# Substitutions in a minibinder against plasmid stabilization protein

The target was plasmid stabilization protein.

Target sequence: MYAIKTHPLVEEDLKNFDHSLIVLIFKKLTQLQHSPLLGQPLGNKNNLDLSGYYKTYVAKKQVRIVYKIIENELVIYVVTVGKREEMEVYKEAMKRV

Starting binder: DLAARLQQLQNDEWVARQSLGFRIKSNFSELKKMSKSEAGRILAKELKKIAKKYIKAANGEGSLEKKLKEYAKVDKKLKKLEKKLKKAKKALAQ

Co-folded model of the target and the binder:
């Protein structure tokens, strides 16, 4: 089972969500701990190179989680959690990687 | 079966612990911004009591079911505090 680690700015990201969405976000993270590959791989598009990263969704695509799988440490590294337009979430992830 | 039940309790405990921990930390951050007000100081003292209860449950040696029971009590107290915090923020914005 993978451990969850987060970029320091994810704490600020979580302040944008109400109580019920925060619970759903953490529930998704437990799913990632057991099934890291449940998300979709990201790539290099529109001058945003997130190759090696993954995305998954919470609450019918209201929330996007961008993460990396660090196999040799058994870690899911969460880069961003966003409610914003898809490109805004990926632009923010690029600043953090 | 017992293995699946245990895994579900473990997942539930982790989710409750993380979400409550985050909310407690976030509320301390908000109350720090209000530290000059009497309302802010009163609520910060109340939140410290809630945080002690949370830490005791999170670090305790009790069963997962007992921890979940204690987290529910913490959640109830935290929701009441969050309502008071919202009112106090509104009053200070006047």

Every verdict on binding came from a predicted interface, with structures and outcomes alike computed rather than measured.

## Step 1: tyrosine in place of Lys25

Tyrosine in place of the binder's Lys25 was predicted to impair binding severely. The lysine, on the first helix, had rested against target Glu11 and formed a salt bridge with it. The variant could not be placed reliably on the target, plausibly because tyrosine offered that carboxylate no positive partner.

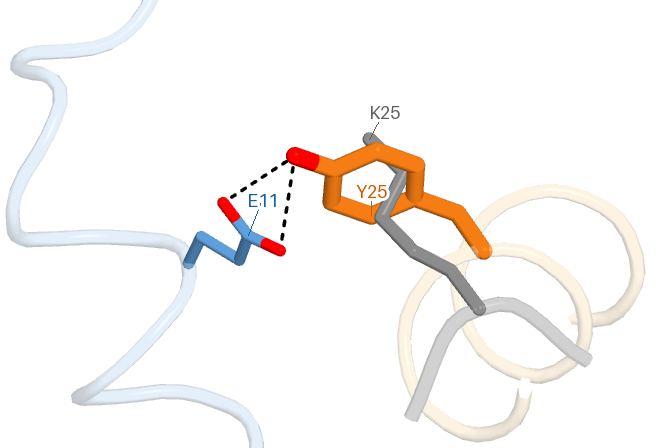
Tyrosine (orange) in place of binder Lys25 (gray), with target Glu11 (blue). These views use one predicted model apiece and draw its polar contacts as dashes; some don't hold up in repeat predictions, and the text doesn't count them.

## Step 2: serine in place of Asp1, glutamate in place of Ser19

Serine in place of Asp1, together with glutamate in place of Ser19, was predicted to be damaging. Binder Asp1 lay in a loop without lasting target contact, whereas Ser19, on the first helix, touched target Phe26. A longer, charged side chain beside that ring seemed the likelier cause, but the pose was uncertain and neither substitution was tested alone.

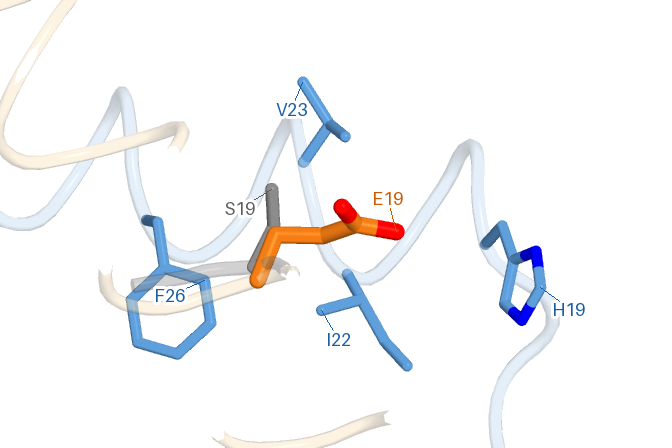
Glutamate in place of Ser19, with target His19, Ile22, Val23 and Phe26.

## Step 3: tyrosine in place of Phe22

The prediction for tyrosine in place of Phe22 was impaired binding. This first-helix phenylalanine had nestled against target Leu14, Lys15 and Ile22. No dependable pose emerged, though a hydroxyl may have been costly to bury among those mostly nonpolar surfaces.

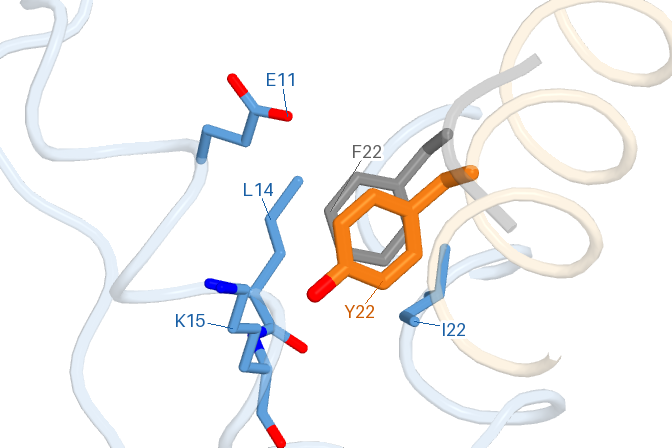
Tyrosine in place of Phe22, with target Glu11, Leu14, Lys15 and Ile22.

## Step 4: phenylalanine in place of Trp14, leucine in place of Phe22

Combining phenylalanine in place of Trp14 with leucine in place of Phe22 was predicted to be highly deleterious. Trp14, also on the first helix, had covered target Ile4, Phe26, Leu29 and Thr30. Both replacements were smaller and probably left two hydrophobic patches underfilled, although their effects could not be separated and the new contacts were unresolved.

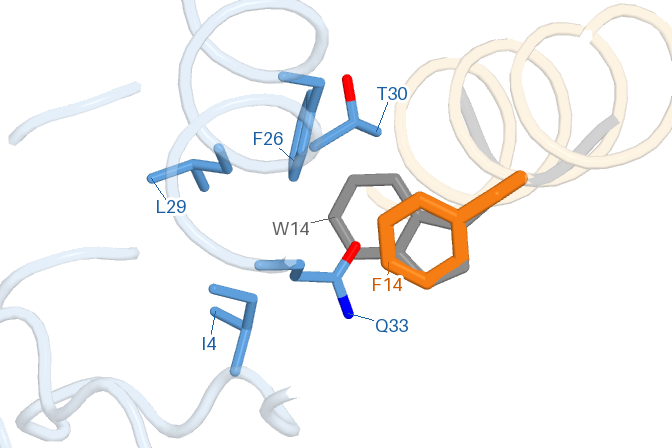
Phenylalanine in place of Trp14, overlaid on the earlier pose, with target Ile4, Phe26, Leu29, Thr30 and Gln33.

## Step 5: tryptophan in place of Phe22

Tryptophan in place of Phe22 was predicted to impair binding. The model could not position this variant with confidence. The larger indole may have fitted poorly where phenylalanine had lain against target Leu14, Lys15 and Ile22.

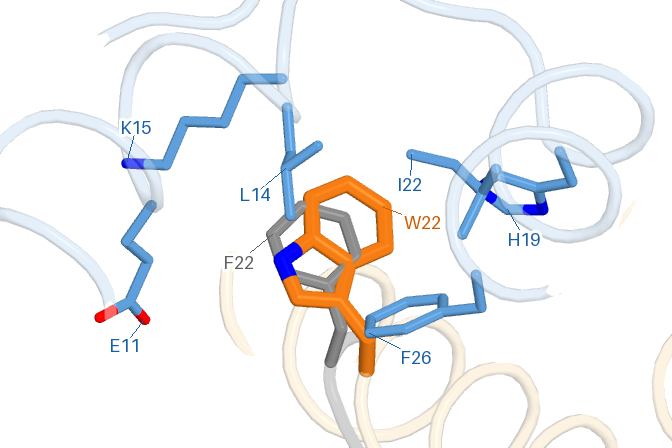
Tryptophan in place of Phe22, with target Glu11, Leu14, Lys15, His19, Ile22 and Phe26.

## Step 6: glycine in place of Ser19

With glycine in place of Ser19, binding was predicted to be impaired. Glycine removed the side chain that had met target Phe26, and it also tends to destabilize helices. Without a trustworthy pose, either explanation remained possible.

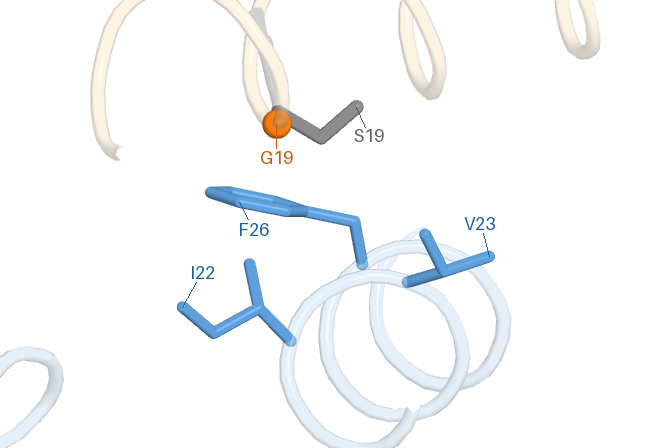
Glycine in place of Ser19, with target Ile22, Val23 and Phe26.

## Step 7: methionine in place of Trp14

Methionine in place of Trp14 was predicted to be deleterious. Its contacts could not be established, but a slender, flexible chain probably could not match the indole's broad coverage of the target around Phe26 and Leu29.

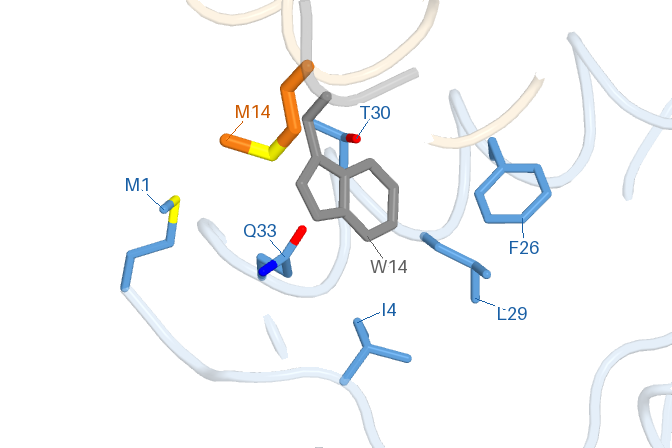
Methionine in place of Trp14, with target Met1, Ile4, Phe26, Leu29, Thr30 and Gln33.

## Step 8: glutamine in place of Phe22

Glutamine in place of Phe22 was predicted to be very damaging. The binder's placement became uncertain. A polar amide presumably suited target Leu14 and Ile22 even less than the bulky rings of tyrosine and tryptophan had.

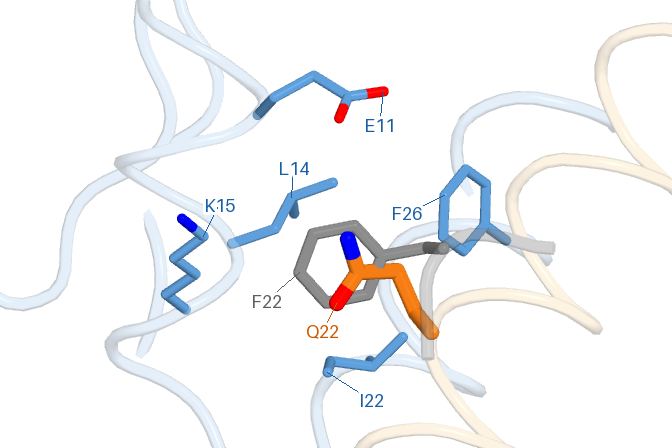
Glutamine in place of Phe22, with target Glu11, Leu14, Lys15, Ile22 and Phe26.

## Step 9: isoleucine in place of Trp14

Putting isoleucine in place of Trp14 was predicted to impair binding. No reliable complex resulted. As with methionine, hydrophobicity alone seemed insufficient for the target patch that tryptophan had spanned. The starting binder remained the best design so far.

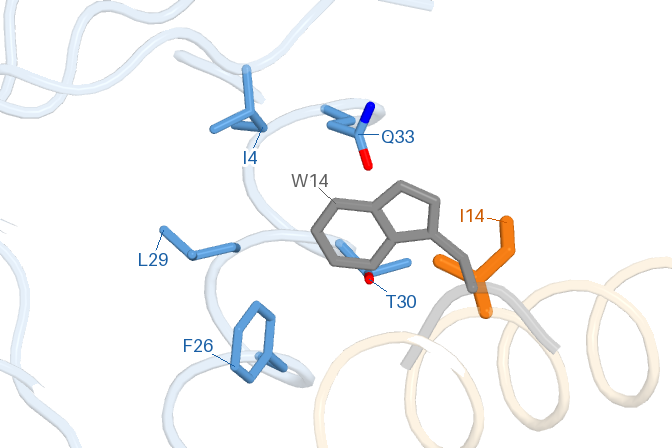
Isoleucine in place of Trp14, with target Ile4, Phe26, Leu29, Thr30 and Gln33.

## Step 10: glutamine in place of Asp75

Glutamine in place of Asp75 was predicted to be beneficial and was carried forward. Neither side chain at this position on the binder's third helix touched the target consistently, so the contacts did not explain the gain.

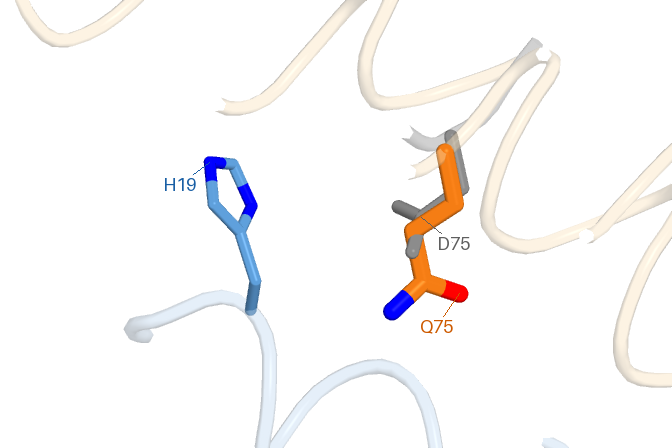
Glutamine in place of Asp75, with target His19.

## Step 11: arginine in place of Lys25

Arginine in place of Lys25 was predicted to improve binding greatly, and it joined Gln75 in the best design so far. Lysine and arginine each formed a salt bridge with target Glu11. Arginine's longer reach and flat guanidinium group may have engaged the carboxylate better, though the contacts themselves showed no difference.

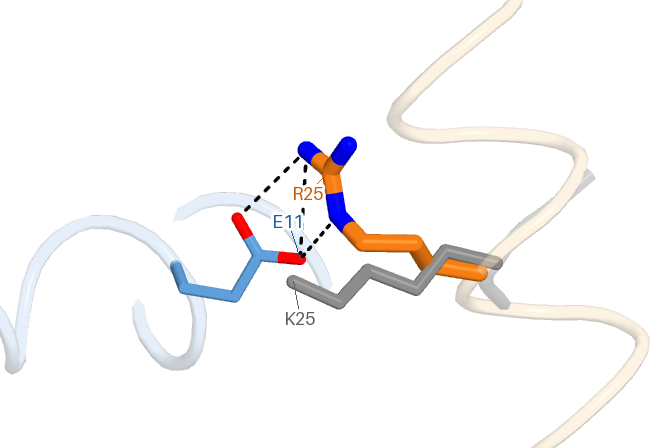
Arginine in place of Lys25, with target Glu11.

## Step 12: histidine in place of Phe22

Histidine in place of Phe22 was predicted to be strongly deleterious. In the best design so far, phenylalanine touched target Glu11 as well as Leu14, Lys15 and Ile22. The variant had no well-defined pose, and its ring, although aromatic, was probably too small and polar for this site.

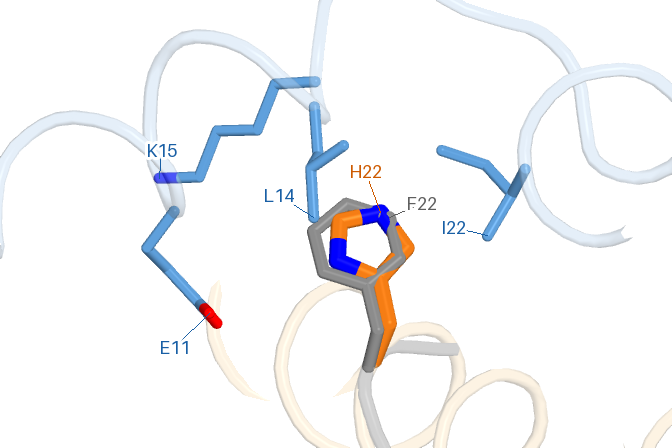
Histidine in place of Phe22, overlaid on the earlier pose, with target Glu11, Leu14, Lys15 and Ile22.

## Step 13: asparagine in place of Phe22, tyrosine in place of Arg23

Asparagine in place of Phe22 and tyrosine in place of Arg23 were jointly predicted to impair binding severely. Arg23, on the first helix, had leaned on target His19 and hydrogen-bonded to it. The new contacts were unclear. Losing the phenyl ring could have sufficed, judging by glutamine and histidine, but the tyrosine's share was unknown.

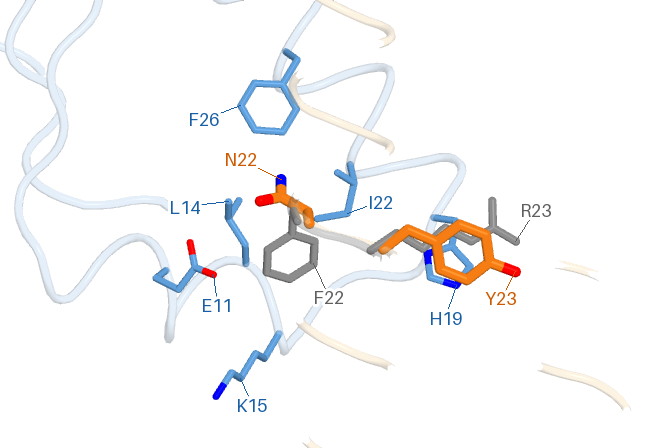
Asparagine in place of Phe22 and tyrosine in place of Arg23, overlaid on the earlier pose, with target Glu11, Leu14, Lys15, His19, Ile22 and Phe26.

## Step 14: glutamate in place of Asn11

Glutamate in place of the binder's Asn11 was predicted to be neutral and was not kept. From the first helix, either side chain touched target Thr30 and hydrogen-bonded to target His34, which probably explained the similar result.

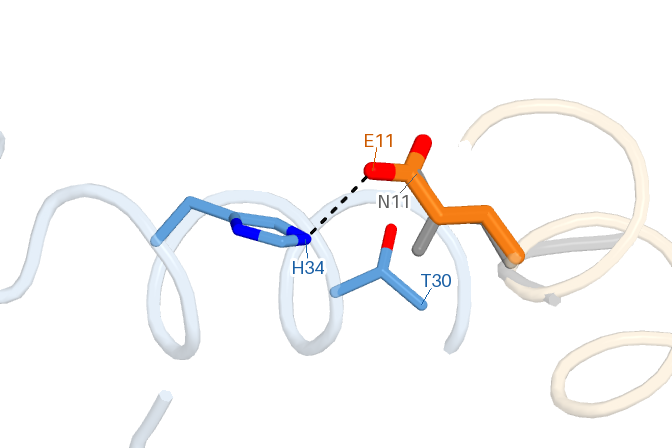
Glutamate in place of Asn11, with target Thr30 and His34.

## Step 15: tyrosine in place of Phe22

Tyrosine in place of Phe22, now alongside Arg25 and Gln75, was predicted to be damaging. The ring still met target Glu11, Leu14 and Ile22, but exchanged packing against target Lys15 for a hydrogen bond to its backbone. That bond apparently did not repay the lost packing or the cost of desolvating the hydroxyl.

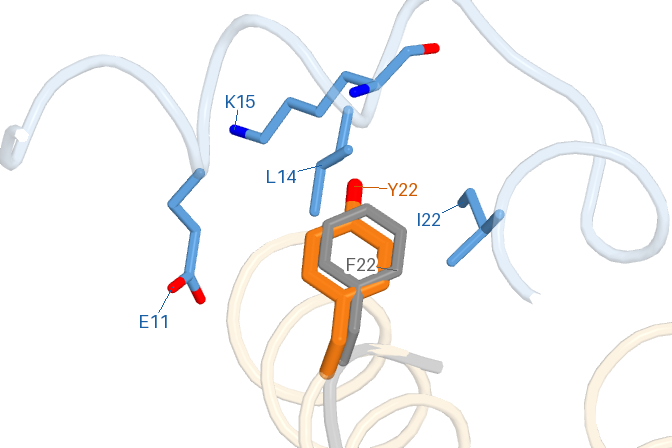
Tyrosine in place of Phe22, with target Glu11, Leu14, Lys15 and Ile22.

## Step 16: phenylalanine in place of Arg25

For phenylalanine in place of Arg25, the prediction was sharply impaired binding. The pose was unreliable, and an uncharged ring could not preserve the salt bridge to target Glu11. Like tyrosine earlier, it suggested a need for positive charge here.

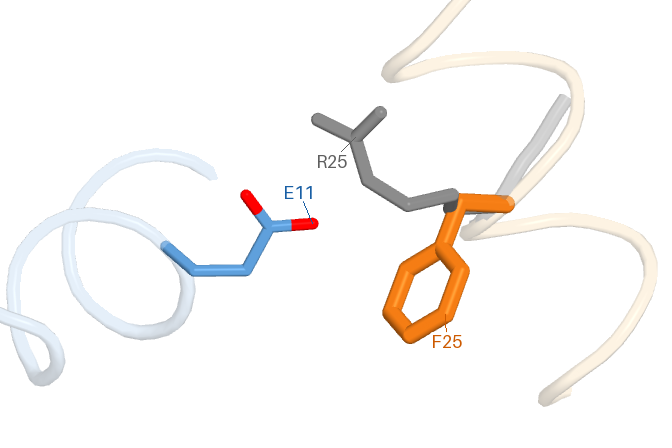
Phenylalanine in place of Arg25, overlaid on the earlier pose, with target Glu11.

## Step 17: leucine in place of Glu82

Leucine in place of Glu82 was predicted to be tolerated, without gain, and was not retained. The third-helix glutamate had only grazed target His19, and leucine made no persistent contact. Binder Arg23 also lost its hydrogen bond to that histidine, suggesting that the bond contributed little.

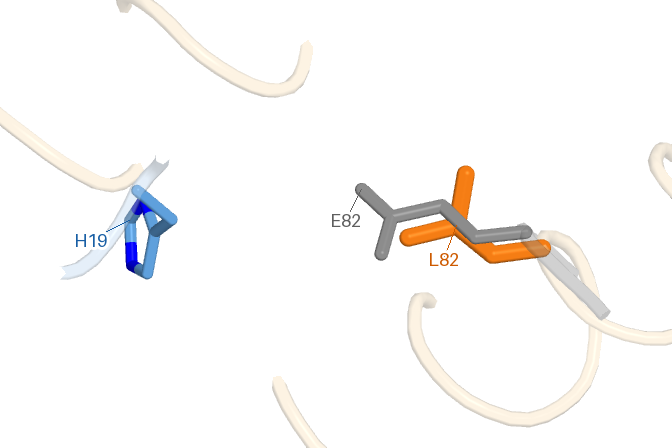
Leucine in place of Glu82, with target His19.

## Step 18: aspartate in place of Asn11, leucine in place of Arg23

Aspartate in place of Asn11, paired with leucine in place of Arg23, was predicted to be advantageous, and both were carried forward. Asp11 kept the hydrogen bond to target His34 and rested against it instead of Thr30. Leu23 gave up the hydrogen bond to target His19 but still touched it and reached target Ile22, plausibly extending the hydrophobic interface.

Elsewhere in the binder, Ser19 gained contact with target Val23, Gln75 hydrogen-bonded to target His19, and Lys79 settled against that same histidine, while Gln7 lost a hydrogen bond to target His34. Neither substitution could be credited alone.

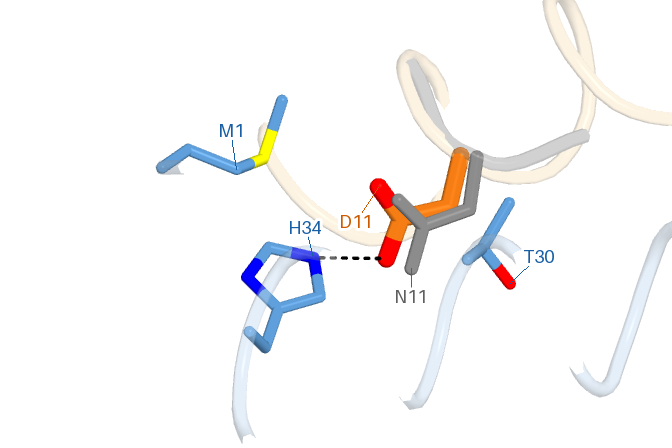
Aspartate in place of Asn11, with target Met1, Thr30 and His34.

## Step 19: isoleucine in place of Asp11

Isoleucine in place of Asp11 was predicted to be highly damaging and was discarded. It still touched target His34 but could not hydrogen-bond to it, and binder Gln7 lost contact with that histidine. Asparagine, glutamate and aspartate had all made the bond, which pointed to its importance.

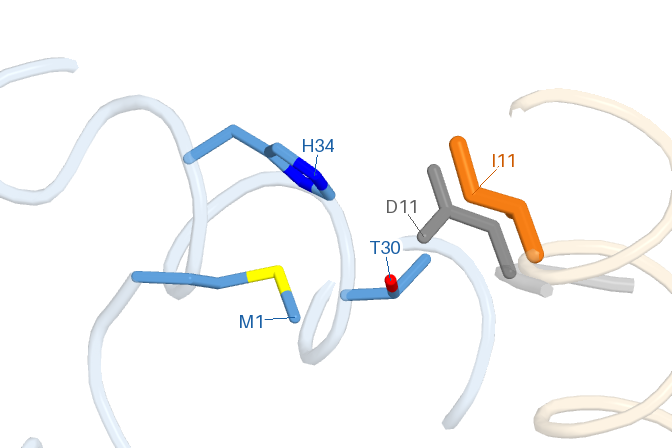
Isoleucine in place of Asp11, with target Met1, Thr30 and His34.

## The resulting design and what the predictions favored

The best design overall came from step 18 and carried Asp11, Leu23, Arg25 and Gln75. It was predicted to bind far better than the starting binder, with a confidently modelled interface.

Final binder: DLAARLQQLQDDEWVARQSLGFLIRSNFSELKKMSKSEAGRILAKELKKIAKKYIKAANGEGSLEKKLKEYAKVQKKLKKLEKKLKKAKKALAQ

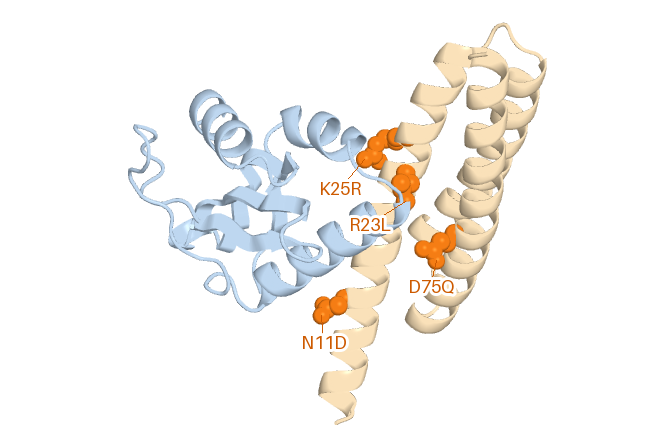
The final complex, with the target pale blue, the binder pale orange and side chains that differ from the start as orange spheres.

The predictions favored an interface carried by the binder's first helix, with two aromatic anchors: Trp14 against target Ile4, Phe26, Leu29 and Thr30, and Phe22 against target Glu11, Leu14, Lys15 and Ile22. Between them, binder Val15, Gln18 and Ser19 gathered around target Phe26. On the flanks, position 25 called for a positive charge facing target Glu11, preferably arginine, and position 11 for a hydrogen-bonding partner to target His34. Leucine at 23 was favored together with aspartate at 11, in a design where third-helix Gln75, Leu78, Lys79 and Glu82 surrounded target His19.

The predictions argued against smaller hydrophobic residues at binder position 14, larger or more polar replacements for Phe22, uncharged rings at 25 and isoleucine at 11. At position 19 they favored serine over glycine and, less certainly, over glutamate.